The target is a zinc-binding dehydrogenase from Gammaproteobacteria, possibly a single domain of it.

Target sequence: AHAVRRAEIKAEQNVLVIGAGPSGLATAAIARAKGAHVVVADIDCQRRQHVVDHLAINVFDPTQEGFIAALSEVFGGELACVVLDATG

Starting nanobody, numbered sequentially along its chain: QVQLVESGGGLVQAGGTLKLSCAASGSIDSILRMAWYRQAPGKQRELVASISDDGDTDYADSVKGRFTISKDNAENTLYLRMNSLKPEDTAVYYCKAKIRTGALERLYWGQGTQVTVSS

Predicted complex (target, then binder):
Amino acid sequence: AHAVRRAEIKAEQNVLVIGAGPSGLATAAIARAKGAHVVVADIDCQRRQHVVDHLAINVFDPTQEGFIAALSEVFGGELACVVLDATG
Amino acid sequence: QVQLVESGGGLVQAGGTLKLSCAASGSIDSILRMAWYRQAPGKQRELVASISDDGDTDYADSVKGRFTISKDNAENTLYLRMNSLKPEDTAVYYCKAKIRTGALERLYWGQGTQVTVSS
């Protein structure tokens, strides 16, 4: 909640959240509720599946080949405008 | 695989009205959010209005009270009714949609439609 408020996340912003732990999930959920377009990235397969199961938000492995291209594709050819580091 | 096509732009005198449409087609499981943006010459593209799946709307201050965003879920079509048009509203208007196909949500942009408001 604090990171989202401090960053002044607004509707229609492209937001990348790095880390799918408890802080990352909370950050992603709040940003989505504000109308932002959210993607989560985490190297851990089980954490990524948890995002899918509970938030239905796009999630990618940032170490996978093609990660930057996948981000651009889901953001309609744009880049992330806000990157939030939730890895601690 | 998804296309957004805007229509309804044109030349109109100040004070006039236009209605823009944006039709979405292709592999669409659901449309999660739609928006209108505009870009005037030499300026950055700016948000005009947005509408969520639940129907919640948001408007730029410069268009509040004059523009109305709406959608037709059965036809996957977004509308923008623009009243009391001003020369400052002259821009290319773009449709943007967040669309789910399968497991992924993606943002798509239309090609744009020109709106020109003359004095």

All structures and binding outcomes here are computer predictions, not measurements.

Problem: The first step is Leu107Val in the binder's CDR3. Leu107 rests against the target's His37 and Phe75, and its backbone hydrogen-bonds with those of target Val74 and Gly76. What does a shorter hydrophobic side chain do?

Solution: The variant is predicted to bind far more weakly, and no reliable pose emerges. Valine branches close to the backbone and probably cannot reach the surface that leucine covers. The starting nanobody remains the working design.

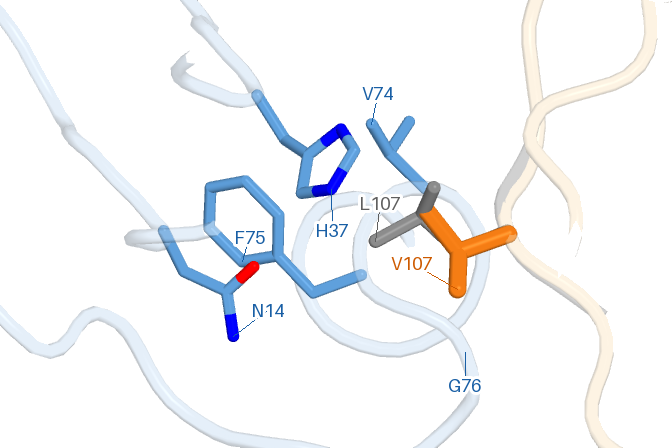
Leu107Val near target His37, Val74, Phe75 and Gly76, with the old side chain gray, the new one orange and target residues blue. Each close-up shows one of several predicted models, with close polar atoms joined by dashes; some don't hold up in repeat predictions, and the text doesn't count them.

Problem: Leu107Lys puts a long, charged side chain in the same spot against target His37 and Phe75. How does it compare with leucine?

Solution: Predicted affinity is far lower, again without a dependable pose, so Leu107 stays. Lysine has the reach, but its charge is likely costly to bury between these rings.

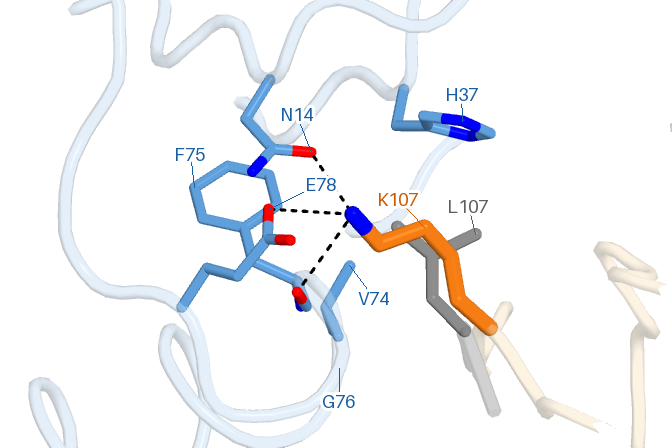
Leu107Lys near target His37, Phe75 and Glu78.

Problem: Next door, the binder's Arg106 lies against Glu73 and Val74 in a target helix and forms a salt bridge with Glu73. What happens when Arg106Gly removes the side chain?

Solution: The binder is predicted to bind more weakly, and the change is dropped. Glycine only grazes Val74, and binder Arg100 loses its hydrogen bond to the backbone of target Ala56. The lost packing, the lost charge or a floppier loop could each be responsible.

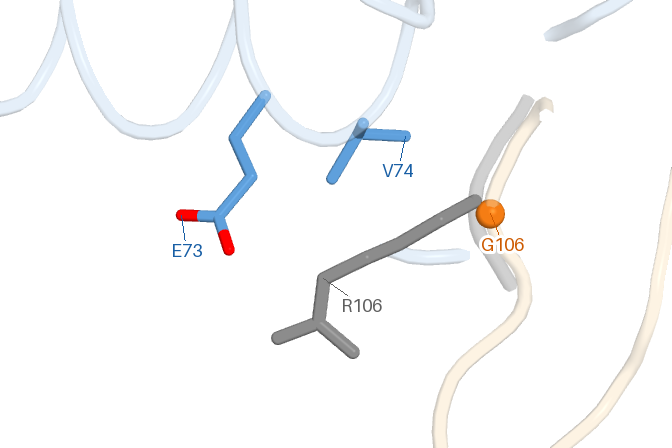
Arg106Gly beside target Glu73 and Val74.

Problem: Arg106Tyr replaces the same arginine, the salt-bridge partner of target Glu73, with a neutral aromatic ring. How does that trade work out?

Solution: Predicted affinity is much higher, and Tyr106 enters the working design. The salt bridge is gone, but tyrosine still covers target Glu73 and Val74. Elsewhere, binder Arg45 pairs with target Glu78, and binder Leu104 settles against target Asn58. A broad, rigid ring seems to suit this helix surface better than a flexible charged chain.

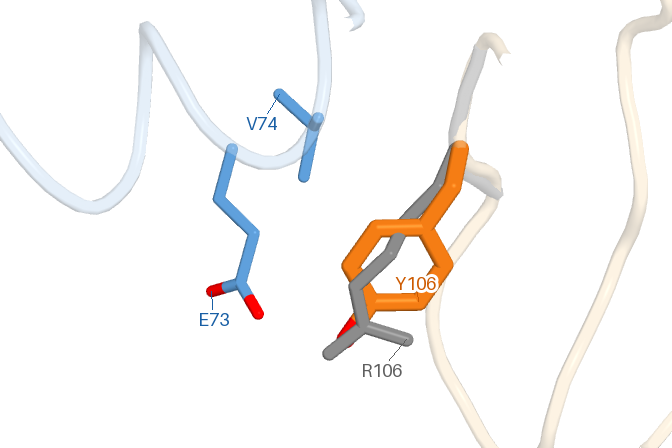
Arg106Tyr beside target Glu73 and Val74.

Problem: The binder's Lys98, in CDR3, leans on His37 in a target strand and sits near the target's Arg32, which is also positive. What follows from Lys98Arg?

Solution: This version is predicted to bind more tightly and becomes the working design. Arg98 is still near Arg32 and against His37, but it adds hydrogen bonds to His37 and the backbone of target Ala36. Binder Arg33 gains packing and a hydrogen bond at target Gly35, and binder Ser50 meets target Glu12, while the Arg45 salt bridge lapses. Arginine's wider array of hydrogen-bond donors probably explains the gain.

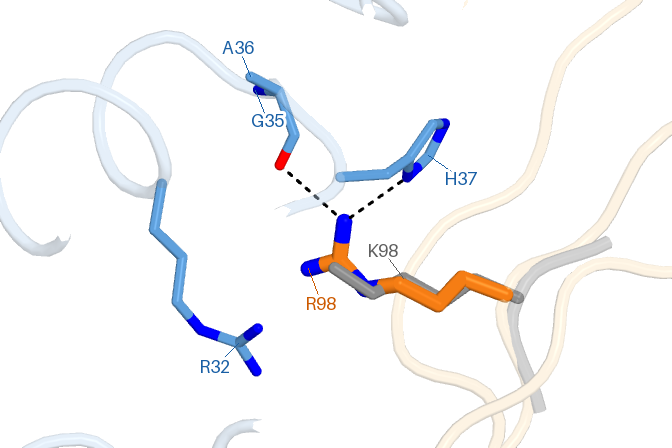
Lys98Arg among target Arg32, Gly35, Ala36 and His37.

Problem: Binder Arg98 now hydrogen-bonds to target Ala36 and His37, with the like charge of target Arg32 close by. What is the effect of the uncharged ring in Arg98Phe?

Solution: Predicted affinity falls steeply, and the complex has no trustworthy pose. Phenylalanine removes any repulsion, but its side chain cannot donate hydrogen bonds, which appear to matter more. Arg98 is kept.

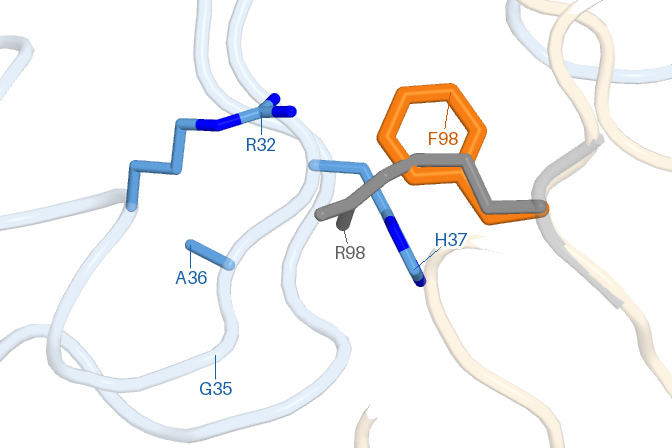
Arg98Phe, laid onto the earlier design's pose, near target Arg32, Ala36 and His37.

Problem: In the binder's CDR3, Glu105 forms a salt bridge with target Arg32, and its backbone hydrogen-bonds to target Asn58. What does the hydrophobic swap Glu105Ile bring?

Solution: The variant is predicted to bind much more weakly and is set aside. Isoleucine keeps the backbone bond and nestles against target Ala56 and Ile57, but the salt bridge is lost. So are the hydrogen bonds from binder Arg33 and Arg100 to the backbones of target Gly35 and Ala56. The new packing apparently cannot replace a negative partner for Arg32.

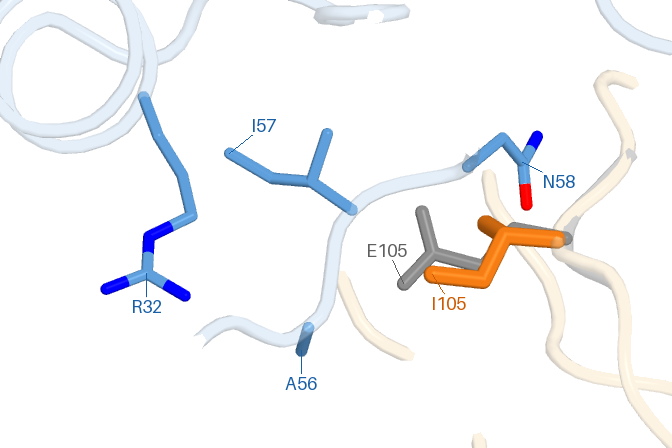
Glu105Ile near target Arg32, Ala56, Ile57 and Asn58.

Problem: Arg33, in the binder's CDR1, forms a salt bridge with target Glu12, and it lies against target Gly35 and hydrogen-bonds to its backbone. Arg33Lys keeps the positive charge. How does it fare?

Solution: Predicted affinity is far lower and no pose is convincing, so Arg33 stays. Its branched tip can engage Glu12 and Gly35 at once, which lysine's single amino group probably cannot.

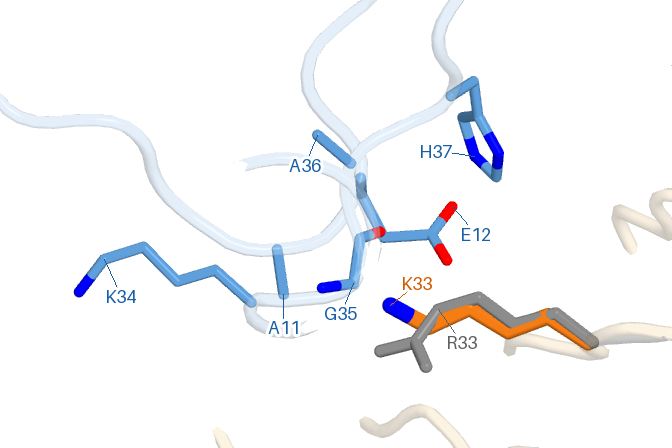
Arg33Lys, laid onto the earlier design's pose, near target Glu12 and Gly35.

Problem: Also in CDR1, the binder's Leu32 only brushes the target's Arg32. What comes of making it small and polar with Leu32Ser?

Solution: The binder is predicted to bind more tightly, and Ser32 joins the working design. Serine makes the same marginal contact, so the contacts do not explain the gain. An effect on the shape of CDR1 is one possibility.

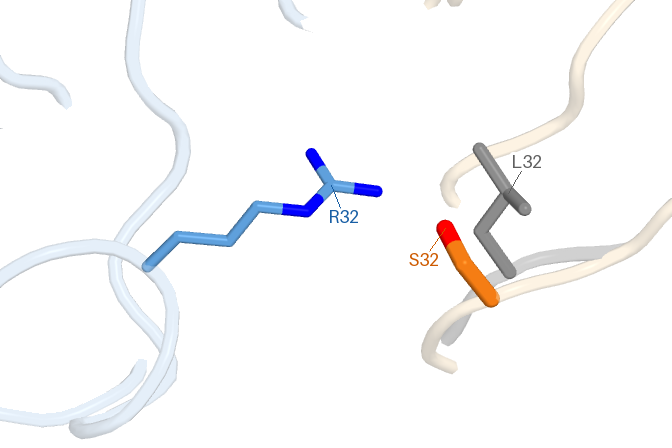
Leu32Ser near target Arg32.

Problem: Arg98Leu puts a smaller, aliphatic side chain where the binder's arginine lies against target His37 and hydrogen-bonds to it and to target Ala36. What is the result?

Solution: Predicted affinity drops sharply, and Arg98 stays. Leucine still touches His37 but makes neither hydrogen bond, and binder Tyr37 loses its bond to target Glu12. Together with the phenylalanine result, this suggests that position 98 needs polar bonding as well as packing.

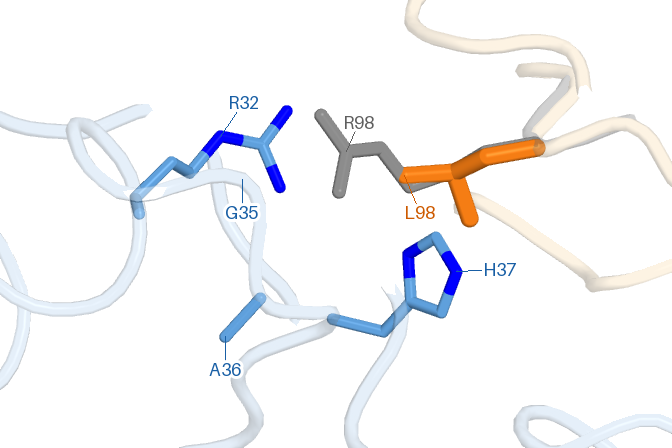
Arg98Leu near target Arg32, Ala36 and His37.

Problem: Gly55, in the binder's CDR2, has no lasting contact with the target. What does adding a negative charge through Gly55Asp do?

Solution: Predicted affinity is about the same. Aspartate finds no steady partner either, so the position is probably too far from the target to matter. The working design keeps glycine.

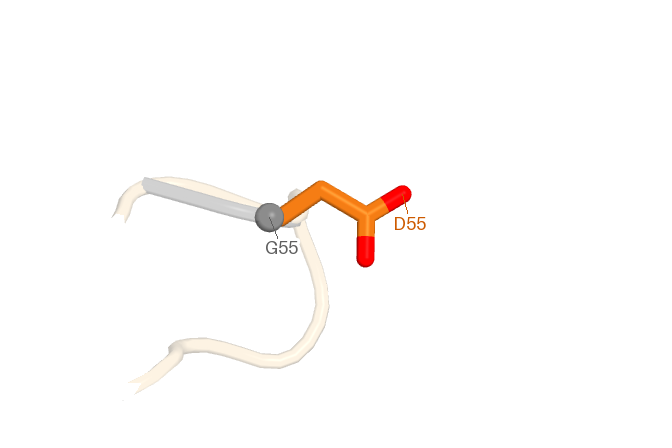
Gly55Asp, with no target residue close enough to be drawn.

Problem: The binder's Tyr106 covers target Glu73 and Val74. Tyr106Phe removes only its hydroxyl group. How much does that matter?

Solution: The variant is predicted to bind about as tightly, and Tyr106 is retained. Phenylalanine covers the same residues, which suggests that the ring does the work. The hydrogen bond from binder Tyr37 to target Glu12 disappears at no evident cost.

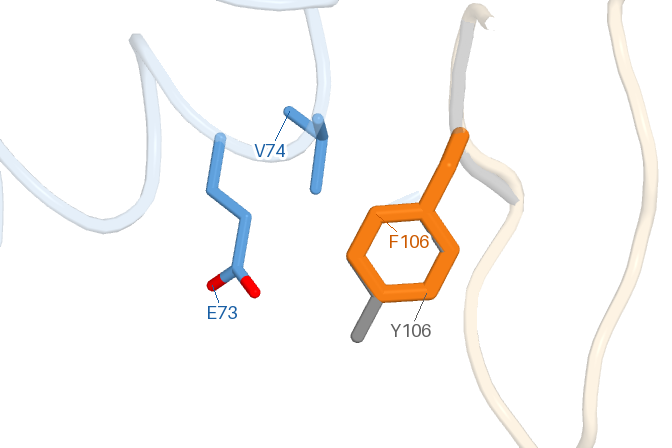
Tyr106Phe beside target Glu73 and Val74.

Problem: Glu105Ile returns, now in a working design that carries Ser32. The binder's Glu105 still pairs with target Arg32 and bonds through its backbone to target Asn58. What happens in this setting?

Solution: Predicted affinity is lower, though by less than before, and Glu105 stays. Isoleucine holds only the backbone bond. Hydrogen bonds from binder Arg33 to target Gly35 and from binder Tyr37 to target Glu12 vanish, as does the contact of binder Leu104 with Asn58. Both attempts remove the salt bridge to Arg32, making that a likely cause.

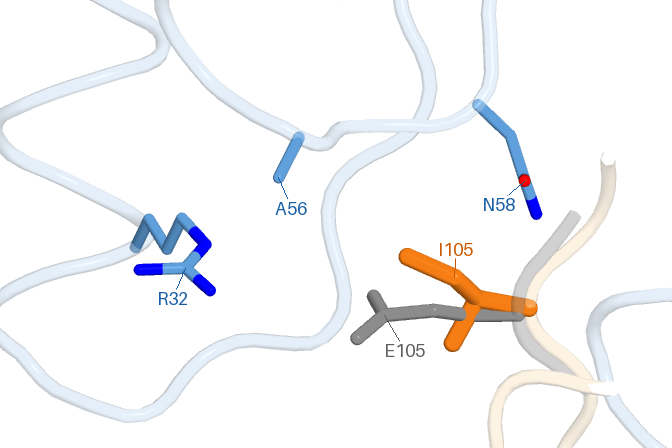
Glu105Ile near target Arg32, Ala56 and Asn58.

Problem: Leu104, in the binder's CDR3, rests against Asn58 and Phe60 in a target loop. How does the site respond to the charge brought by Leu104Lys?

Solution: Predicted affinity is essentially unchanged, and Leu104 remains. Lysine touches the same residues, perhaps with its hydrocarbon stem while its charged tip stays in water. Binder Tyr37 again lets go of target Glu12 without an apparent penalty.

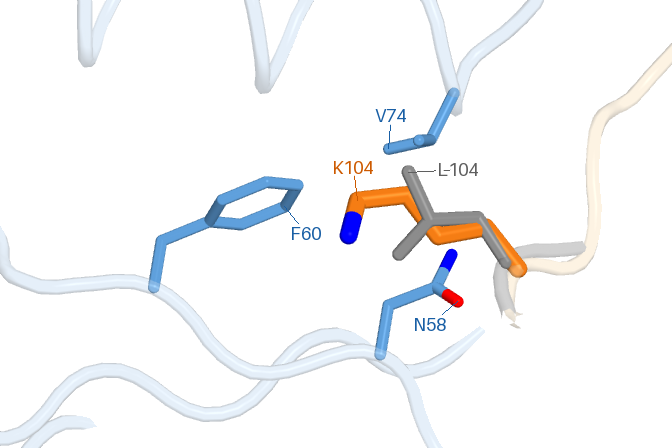
Leu104Lys near target Asn58, Phe60 and Val74.

Problem: At the base of CDR3, the binder's Lys96 forms a salt bridge with target Glu12 and a hydrogen bond with target His37. Lys96Met offers a similar shape without the charge. What does this step yield?

Solution: The variant is predicted to bind far more weakly, with no credible pose, and is discarded. Methionine can fill the space, but it lacks the amino group that presumably ties Glu12 and His37 to the binder.

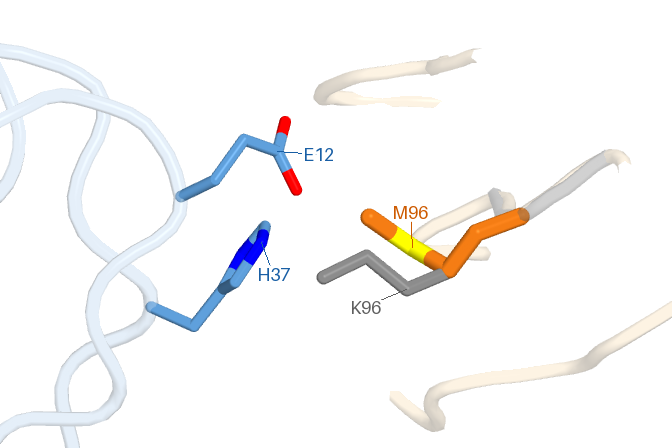
Lys96Met, laid onto the earlier design's pose, near target Glu12 and His37.

Problem: Lys96Leu puts a shorter, branched side chain in place of the same link to target Glu12 and His37. Where does that leave the binder?

Solution: Predicted affinity is much lower, so Lys96 stays. The nanobody docks differently, with Leu96 only skimming target Ala56. Both hydrophobic replacements unsettle the pose, suggesting that lysine's polar contacts help fix the binder's orientation.

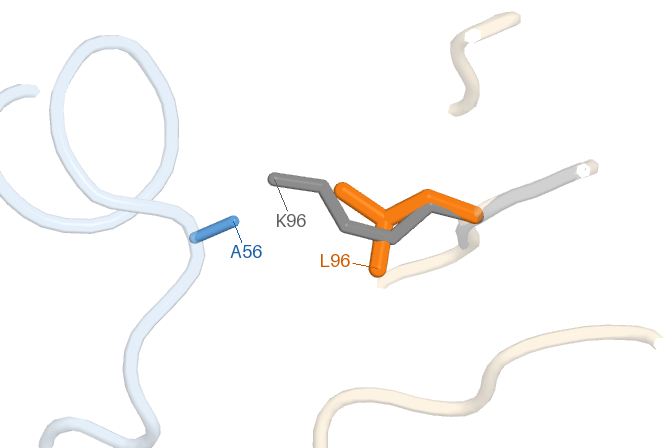
Lys96Leu near target Ala56, with the old binder laid onto the new pose.

Problem: Tyr106Leu exchanges the binder's ring over target Glu73 and Val74 for an aliphatic side chain. How do they compare?

Solution: The leucine version is predicted to bind more weakly and is not kept. It touches the same residues, but binder Arg33 loses its hydrogen bond to target Gly35, and binder Leu104 leaves target Asn58. Since phenylalanine matches tyrosine and leucine does not, a broad, flat ring seems to count for more than hydrophobicity alone.

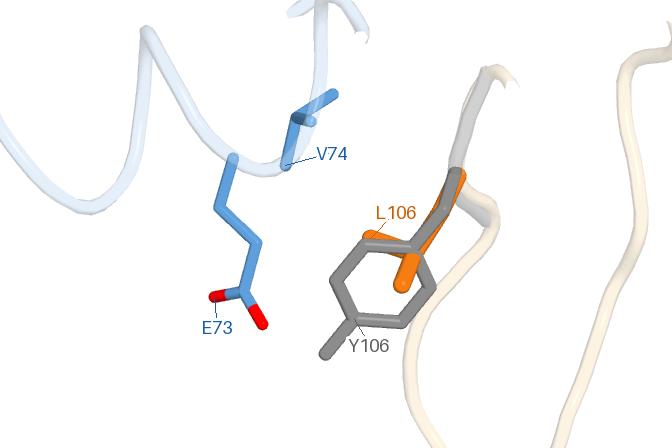
Tyr106Leu beside target Glu73 and Val74.

Problem: The binder's Leu107 still sits against target His37 and Phe75, with its backbone bonded to that of target Val74. What does the longer, unbranched side chain of Leu107Met do?

Solution: Predicted affinity is lower, and leucine is retained. Methionine preserves these contacts. The bond from binder Tyr37 to target Glu12 goes, but that loss is harmless in other steps, so the contacts leave the drop largely unexplained. A more flexible chain may simply fit less snugly.

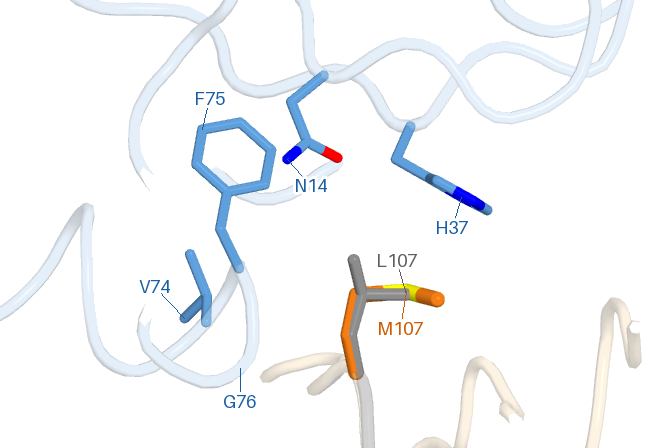
Leu107Met near target His37, Val74 and Phe75.

Problem: Leu107Phe brings an aromatic ring to the binder position that faces the rings of target His37 and Phe75. What is the outcome?

Solution: The variant is predicted to bind far more weakly and finds no reliable pose, so Leu107 stays. The ring is probably too bulky. With valine, lysine and methionine also falling short, the site appears closely matched to leucine.

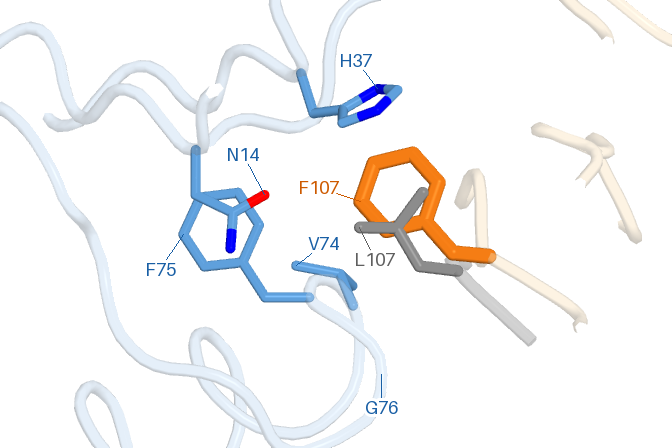
Leu107Phe near target His37, Val74 and Phe75.

The best design overall carries Leu32Ser + Lys98Arg + Arg106Tyr. It is predicted to bind much more tightly than the starting nanobody, and its interface is modelled with confidence.

Final sequence: QVQLVESGGGLVQAGGTLKLSCAASGSIDSISRMAWYRQAPGKQRELVASISDDGDTDYADSVKGRFTISKDNAENTLYLRMNSLKPEDTAVYYCKARIRTGALEYLYWGQGTQVTVSS

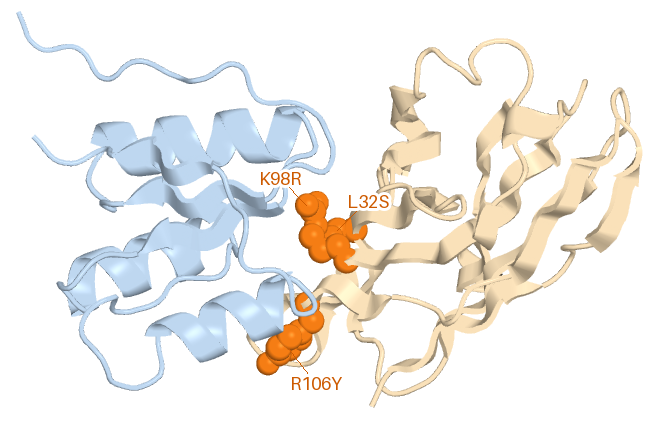
The final complex, with the target pale blue, the binder pale orange and the side chains that differ from the start as orange spheres.

Against this target, the predictions favor a polar network around its Glu12, Gly35, Ala36 and His37. The binder supplies arginine at 33 to span Glu12 and Gly35, lysine at 96 to link Glu12 and His37, and arginine at 98 to bond with Ala36 and His37. Nearby, they favor glutamate at binder position 105 as a partner for target Arg32.

Along the target's Glu73, Val74 and Phe75, the predictions favor well-fitted packing: tyrosine or phenylalanine at binder position 106, and leucine at 107, which also rests on target His37. Serine is preferred to leucine at binder position 32 for unclear reasons, while aspartate at 55 and lysine at 104 make little difference.

The binder changes to avoid, by these predictions, are hydrophobic replacements at 96, 98 and 105, lysine in place of arginine at 33 or 98, loss of the ring at 106, and a smaller, bulkier, more flexible or charged side chain at 107.